# Shaping a minibinder against a Christensenella LuxR family regulator

The starting design was a 71-residue minibinder that laid two helices against a LuxR family transcriptional regulator from Christensenella. Every structure and binding effect described here was predicted by computation, not measured.

Target sequence: MDSQKKKELIAGYKERKISGGVYMITNTKTGMRLLAAETNLEGSKNKFDFCIKTNLCSYPKLQEEWKRYGAQAFTFEVLDEIEKKDAQTLSSFQEDLEGLLSLRRAQYPQSSLY

Starting binder: SEEIERMFKALKQMMLQMILGIARGIQKKFRGSPGEEGEREKAREIAALAQLMLEMSEAIEAARREAERNQ

This is the structural model for those sequences.
């Protein structure tokens, strides 16, 4: 697939208004939190749900406590949802998400963050 | 109601865009290797902005709950 055809396919997907943002996975037994930013929150939720369904943790930072406390200890929550605007490049959107993640991490005790 | 939810969703998005504009300014101001004092100043500015974001988010949510009670 050439570069121009790829760009056209990506533009079509942008019209479906994919939302990015910051999510938090909490270990409800310990209070530890994983904060992450992604360009596609639906994909992030689907990944989490798959880890729960299969009991196979694909988050390296969670693996030890996943084994110890079980999948049922963990919850998934969206903290912020933002849409990429057409005028914004993907790179600029990713920088915004990283900034937003830094702000959310600053709101929690460092000792509670994975 | 749907109109109240739509209004407060839009308000939250406006807040997030303002916060991100400020965050981009902080990142640009400290781009490169700012040294120890620069790193401490950047951390202070990020912490202040994170606190502002928290306070604004709480105020928006409180206003939303009040609007829901009065409909």
């Amino acid at each position: 697939m050439d570069s121009q055809k790829k760009k056209e396919l990506i533009a079509g997907y942008k019209e479906r208004k994919i939302s990015g943002g910051v999510y938090m996975i909490t270990n409800t037994k310990t209070g530890m939190r994983l904060l992450a930013a992604e360009t596609n929150l639906e994909g992030s939720k689907n990944k989490f749900d798959f880890c729960i369904k299969t009991n196979l943790c694909s988050y390296p930072k969670l693996q030890e406590e996943w084994k110890r406390y079980g999948a049922q200890a963990f919850t998934f929550e969206v903290l912020d949802e933002i849409e990429k605007k057409d005028a914004q490049t993907l790179s600029s959107f990713q920088e915004d998400l990283e900034g937003l993640l830094s702000l959310r991490r600053a709101q929690y005790p460092q000792s509670s963050l994975y | 109601s749907e109109e109240i939810e739509r209004m407060f969703k839009a308000l939250k998005q406006m807040m997030l865009q303002m916060i991100l504009g400020i965050a981009r300014g902080i990142q640009k101001k400290f781009r490169g290797s700012p040294g120890e004092e620069g790193e401490r100043e950047k951390a202070r500015e990020i912490a202040a902005l994170a606190q502002l974001m928290l306070e604004m988010s709480e105020a928006i949510e409180a206003a939303r709950r009040e609007a829901e009670r009065n409909q």

On binder helix 1, Q13 hydrogen-bonded to the backbone of target E81 and L16 rested on target I82, both in a strand. Farther along, L20 lay against D96 and L100 of a target helix, and R24 formed a salt bridge with D96.

On binder helix 2, L49, A50 and M53 gathered around target L103. M53 also reached target L100 and R104, while the backbone of A50 hydrogen-bonded to target Q107.

Each design below mutated the incumbent, the best binder so far, and was compared with it.

## 1. L16H+M53Q+L54T

With L16H+M53Q+L54T, predicted binding was much weaker. H16 hydrogen-bonded to target D80, Q53 to D80 and Q107, and T54 to Q107, but methionine's packing against target L100, L103 and R104 disappeared. Polar groups must shed water to pair up, so the new bonds probably repaid little of that loss, although no mutation was isolated.

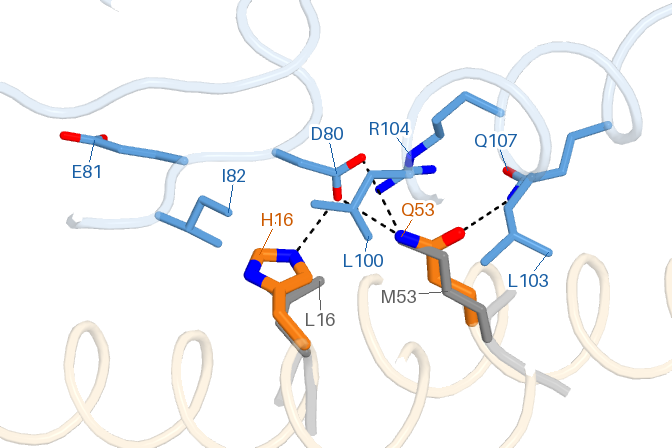
M53Q and L16H, with old side chains in gray, new ones in orange, and target residues including D80, I82, L103 and Q107 in blue. Each close-up shows one of several predicted models, with close polar atoms joined by dashes; the text counts only contacts that most of the models share.

## 2. L20V+L49Y+A50K

The calculation strongly disfavored L20V+L49Y+A50K. The binder could not be placed reliably, leaving no new contacts to interpret. Tyrosine and lysine may have crowded target L103, where the smaller L49 and A50 had sat, but this is conjecture.

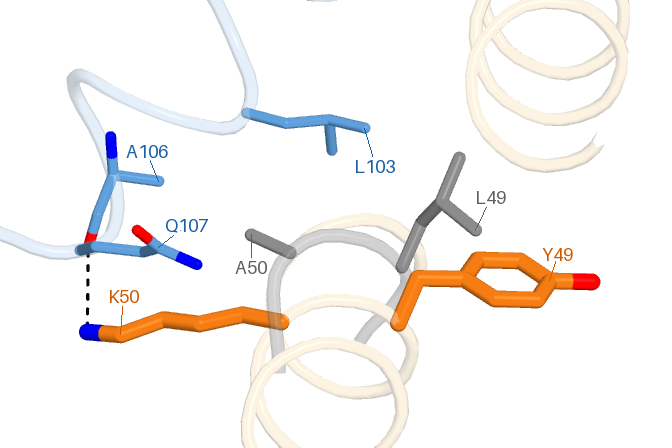
A50K and L49Y with target L103, A106 and Q107.

## 3. A50L

A50L weakened predicted binding. Leucine touched target L103, A106 and Q107, but the backbone hydrogen bond to Q107 was gone, and binder M53 lost contact with target L100. The small alanine may have let the helices approach in a way that the larger side chain disturbed.

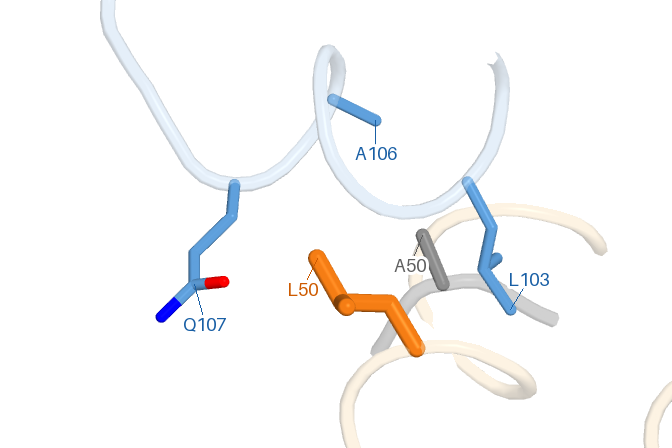
A50L beside target L103, A106 and Q107.

## 4. L20I+L49F+L54E

Predicted binding fell sharply with L20I+L49F+L54E. I20 still met target D96 and L100, F49 still met target L103, and E54 only grazed target Q107, as leucine had. Helix 1 even gained contacts around target I82, so the contacts do not explain the result.

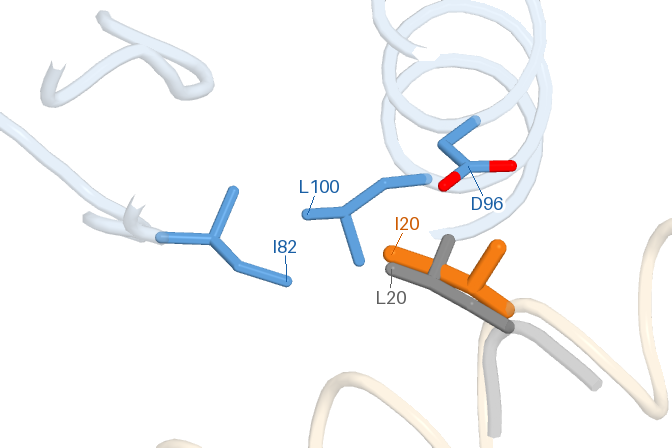
L20I with target I82, D96 and L100.

## 5. M53S

M53S alone made predicted binding much weaker. Where methionine had spanned target L100, L103 and R104, serine merely brushed Q107. This isolated position 53 and suggested that it needed enough nonpolar bulk to cover the target's leucines and the hydrocarbon stem of its arginine.

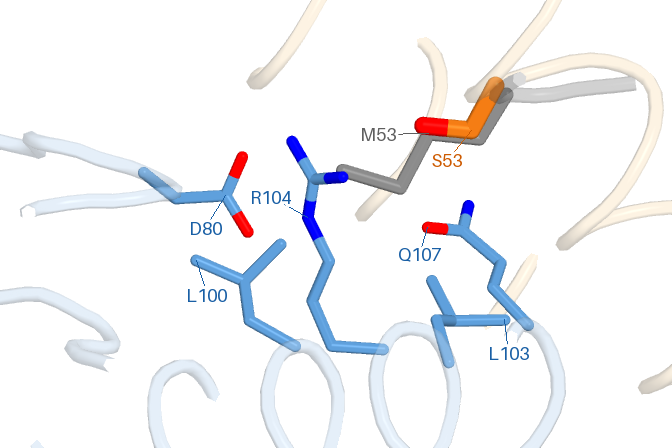
M53S among target D80, L100, L103, R104 and Q107.

## 6. A47Q

A47Q left predicted binding about the same and was not kept. Alanine had no lasting contact, whereas glutamine hydrogen-bonded to the backbone of target A106. Such a peripheral bond may be worth little more than the bonds to water it replaces.

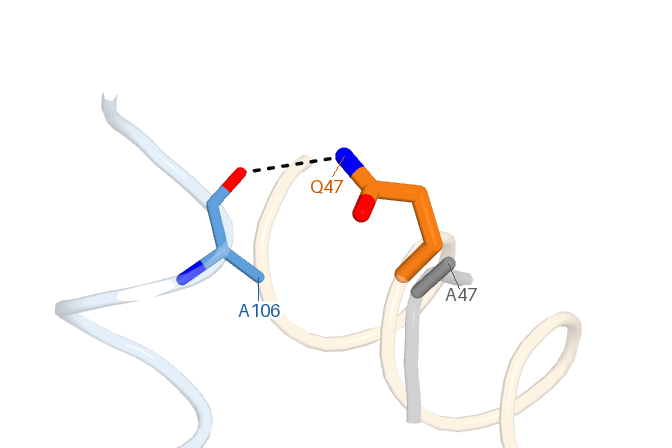
A47Q next to target A106.

## 7. A23N+L49F+L54I

A23N+L49F+L54I was heavily disfavored by the calculation. Position 23 traded a glancing contact with target L103 for one with G99, F49 stayed on L103, and I54 settled against target Q107. These contacts reveal no clear cause. L49F also appeared in design 4, which made it a suspect, but it was never tested alone.

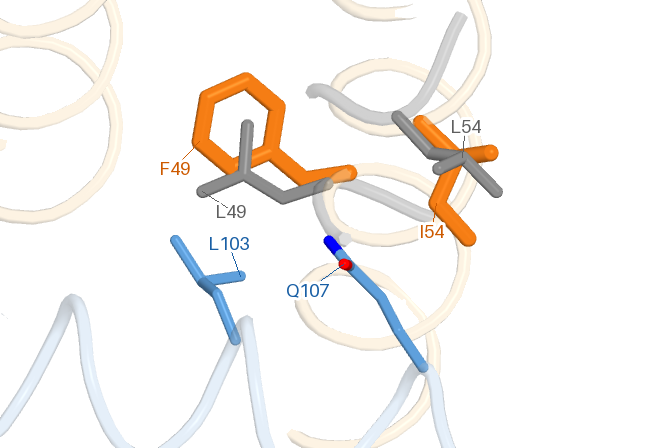
L49F and L54I with target L103 and Q107.

## 8. L16R+L49I+L54Q

Much weaker predicted binding followed L16R+L49I+L54Q. The mutated positions kept their partners, but binder Q13 lost its hydrogen bond to the backbone of target E81. A charged arginine against the nonpolar target I82 may have unsettled that region, though the other mutations could share the blame.

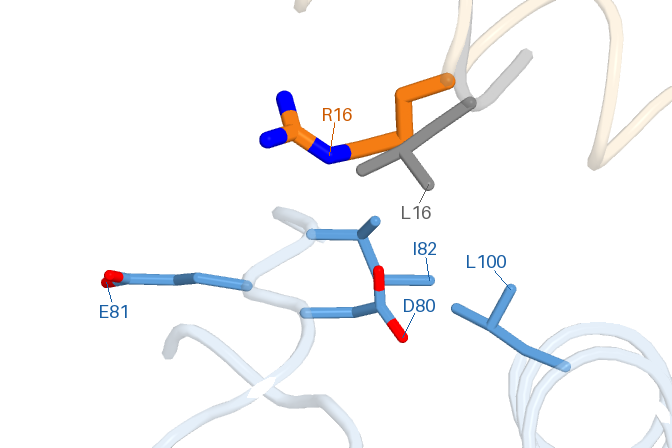
L16R near target D80, E81, I82 and L100.

## 9. Q13K+L16W+L20R

For Q13K+L16W+L20R, predicted binding was far weaker. No dependable arrangement of the complex emerged, so the cause remained open. The original residues had linked helix 1 to both the target's strand and its helix, and adding bulk or charge at all three may have prevented that fit.

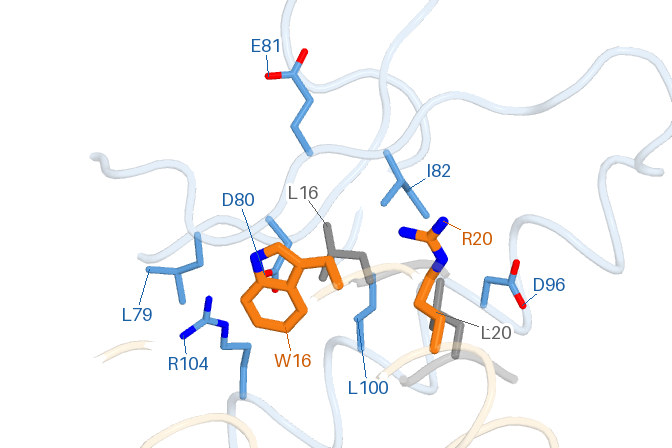
L16W and L20R with target residues including I82, D96 and L100.

## 10. K9Y+Q17R+M53L

K9Y+Q17R+M53L gave stronger predicted binding and became the incumbent. Neither K9 nor Q17 had engaged the target consistently. Now Y9 lay against target Y13 and E81 and hydrogen-bonded to E83. R17 stretched along target I82 and K85, despite the lysine's like charge, and bonded to the E83 backbone.

The binder also shifted. L53 held target L103 and R104 but not L100, which binder L16 now reached, and binder Q13 added contacts with target I82 and the E83 backbone. A broader grip around the strand plausibly helped, but no single mutation can be credited.

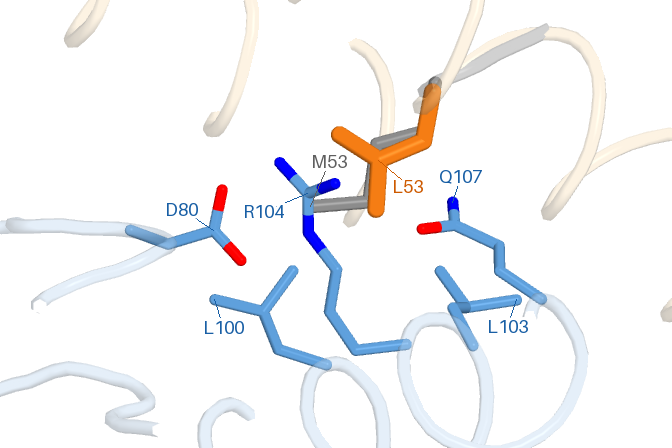
M53L with target L100, L103 and R104, the old binder superimposed on the new pose.

## 11. R6M+Y9N+L53T

The calculation strongly disfavored R6M+Y9N+L53T. M6 kept contact with target Y13 and added I10, but N9 lost the tyrosine's interactions and T53 hardly reached target L103. Binder S57 also lost a hydrogen bond it had made to target R104. A small polar residue at 53 echoed design 5, although losing the tyrosine may also have mattered.

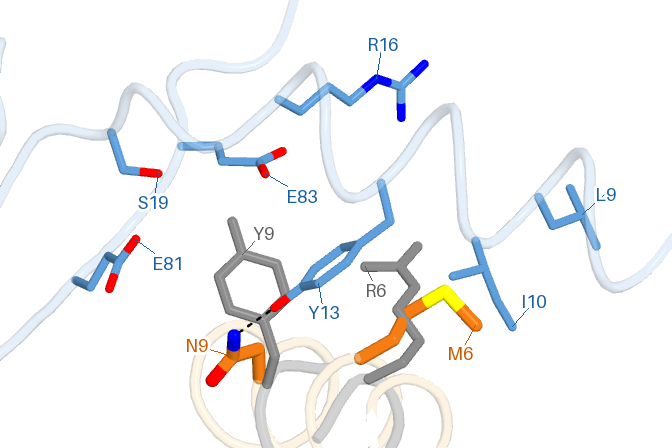
Y9N and R6M with target residues including I10, Y13, E81 and E83.

## 12. Q13R

Predicted binding was weaker with Q13R. Arginine formed a salt bridge with target E83, but gave up glutamine's contact with I82 and its hydrogen bonds to the E81 and E83 backbone. An amide can both donate and accept hydrogen bonds, which probably suited this stretch of backbone better.

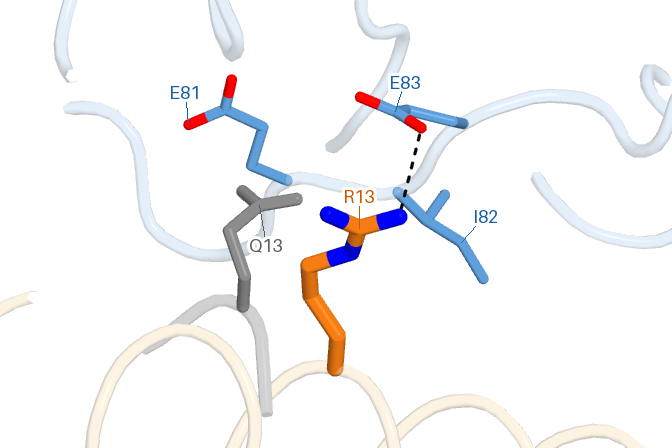
Q13R beside target E81, I82 and E83.

## 13. S57D

S57D was disfavored by the calculation. Serine's hydrogen bond to target R104 became a salt bridge, but the new carboxylate also sat near target D80. Repulsion between the acids likely outweighed the attraction: a new charge feels all its neighbors.

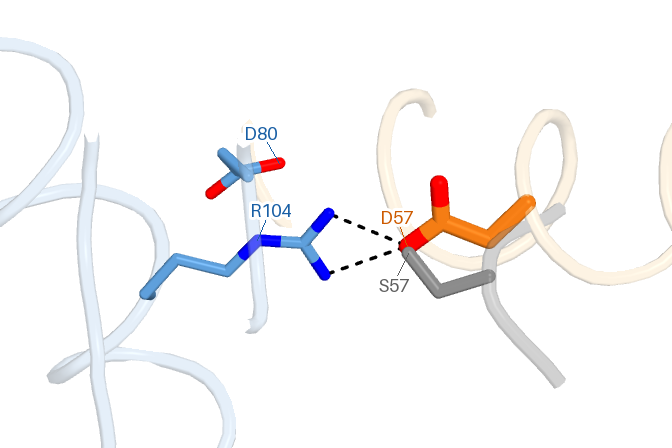
S57D with target D80 and R104.

## 14. I19Q

I19Q greatly weakened predicted binding. Isoleucine had only skimmed target L103, and glutamine made no persistent contact. Elsewhere, binder Y9, L16 and L54 lost their packing against target E81, L100 and Q107, respectively. Such scattered losses suggest that I19 helped hold the binder's own helices in position.

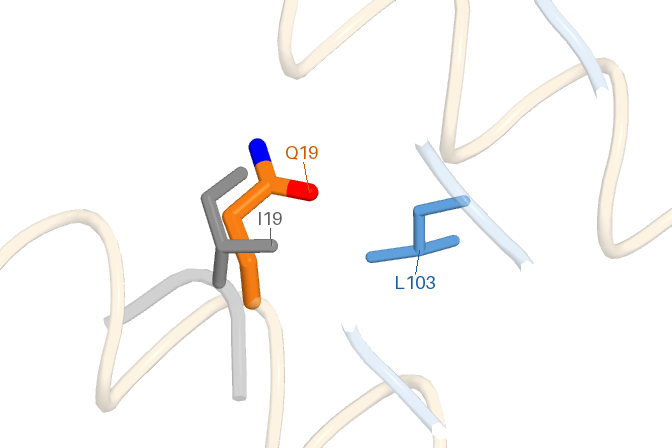
I19Q near target L103.

## 15. Q13S

Q13S produced weaker predicted binding. Serine retained none of glutamine's contacts with target E81, I82 and E83, and binder Y9 lost its hydrogen bond to E83. Polarity alone was apparently insufficient, since the side chain also had to reach the target backbone.

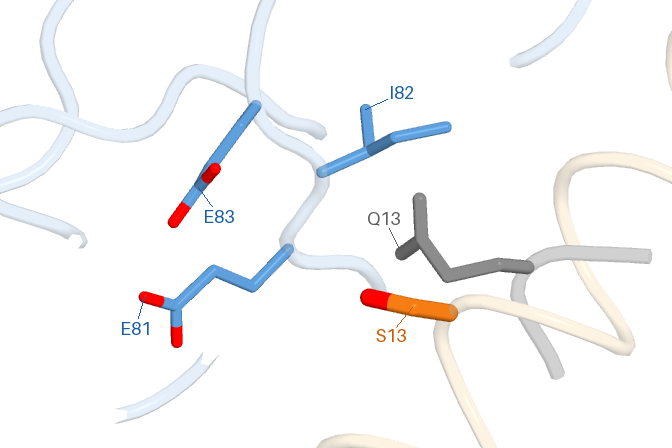
Q13S with target E81, I82 and E83.

## 16. E3Q

The calculation was essentially indifferent to E3Q, and the incumbent stayed. Glutamate had made marginal contact with target K6, and glutamine had no stable partner. That pair of opposite charges evidently contributed little.

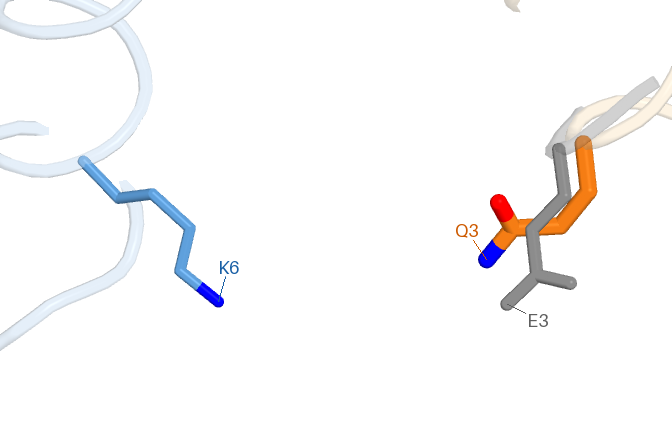
E3Q near target K6.

## 17. A23Y

A23Y strengthened predicted binding and was carried into the new incumbent. Alanine had made no regular contact, whereas tyrosine lay over target G99 and L103. Glycine lacks a side chain and leaves a shallow hollow on a helix, which the ring probably filled. The gain came even though binder L16 lost touch with target L100.

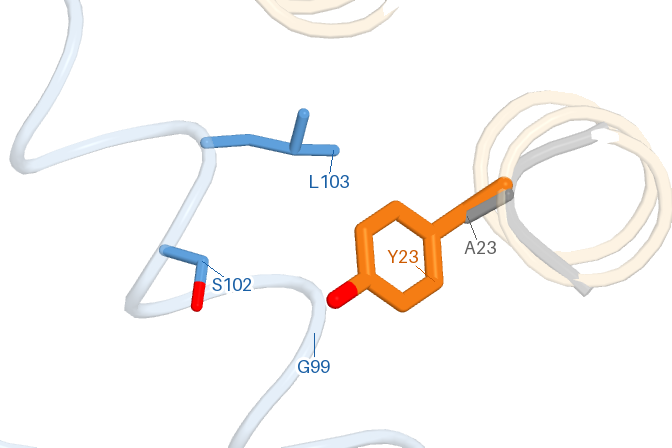
A23Y with target G99, S102 and L103.

## 18. Q13N+L20N+Y23F

Predicted binding was about unchanged by Q13N+L20N+Y23F, which was not adopted. N13 kept target I82 and the E83 backbone bond, though not the bond to E81. N20 still lay against target D96 and L100, F23 covered target G99, S102 and L103, and binder L16 regained L100.

Preserving an amide at 13 and a ring at 23 may have sufficed, and position 20 did not strictly need a hydrophobic residue. Gains and losses could also have cancelled.

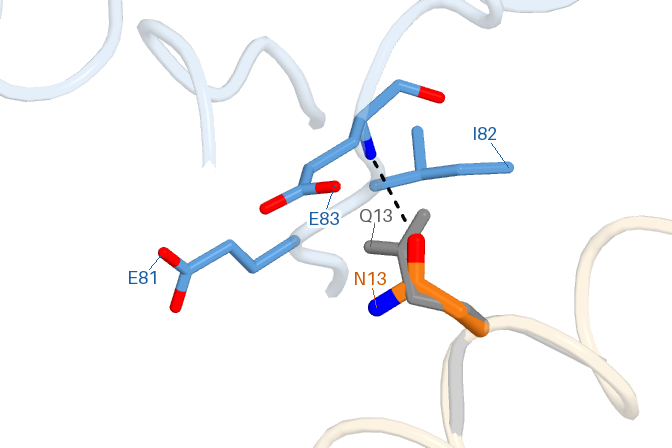
Q13N with target E81, I82 and E83, the old binder superimposed on the new pose.

## 19. Q27E+A48E+L54A

Q27E+A48E+L54A made no appreciable difference to predicted binding, so the incumbent stood. Positions 27 and 48 had no sustained target contact before or after. A54 gave up leucine's packing against target Q107 and only brushed R104 and Q107, suggesting that this packing was dispensable.

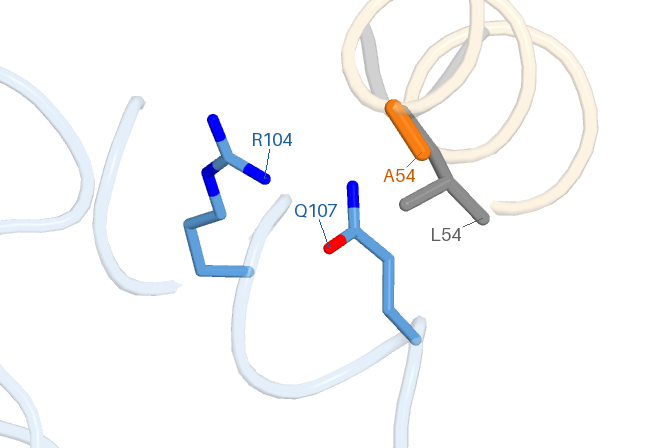
L54A beside target R104 and Q107.

## The final design

Design 17 was the best overall. It carried K9Y+Q17R+A23Y+M53L, with stronger predicted binding than the start and a confidently modelled interface.

Final binder: SEEIERMFYALKQMMLRMILGIYRGIQKKFRGSPGEEGEREKAREIAALAQLLLEMSEAIEAARREAERNQ

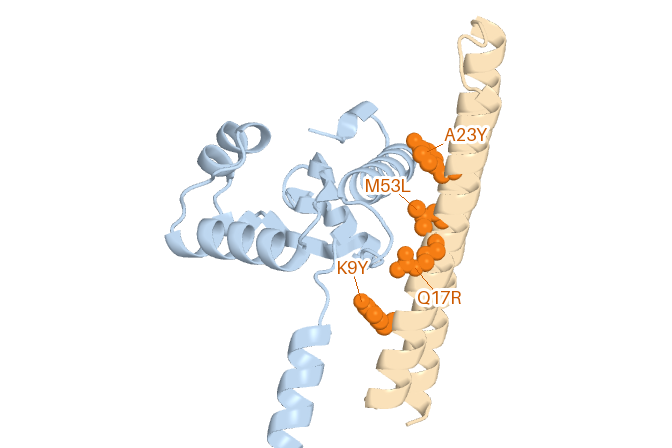
The final complex, with the target in pale blue, the binder in pale orange and the side chains changed from the start as orange spheres.

## What this target wants from a binder

Along the target helix, the predictions favored nonpolar cover over G99, L103 and the stem of R104. That meant an aromatic ring at binder position 23 and leucine or methionine at 53, alongside L49 and a small A50. Binder L20 and R24 met target D96, although asparagine was tolerated at 20 in one combination and R24 was never varied. The hydrophobic binder I19 appeared to support this arrangement indirectly.

Around target E81 to E83, the predictions favored an amide at binder position 13 that could reach the backbone, with L16 beside target I82. Binder Y9 and R17 extended this surface, but their benefit was seen only together with L53.

The calculation disfavored polar replacements at binder positions 19 and 53, extra bulk at 50, arginine or serine at 13, and an acid at 57 near target D80. It was largely indifferent to the mutations tried at binder positions 3, 27, 47 and 48. A new hydrogen bond or salt bridge was a poor guide to predicted binding unless weighed against the packing and backbone bonds it displaced.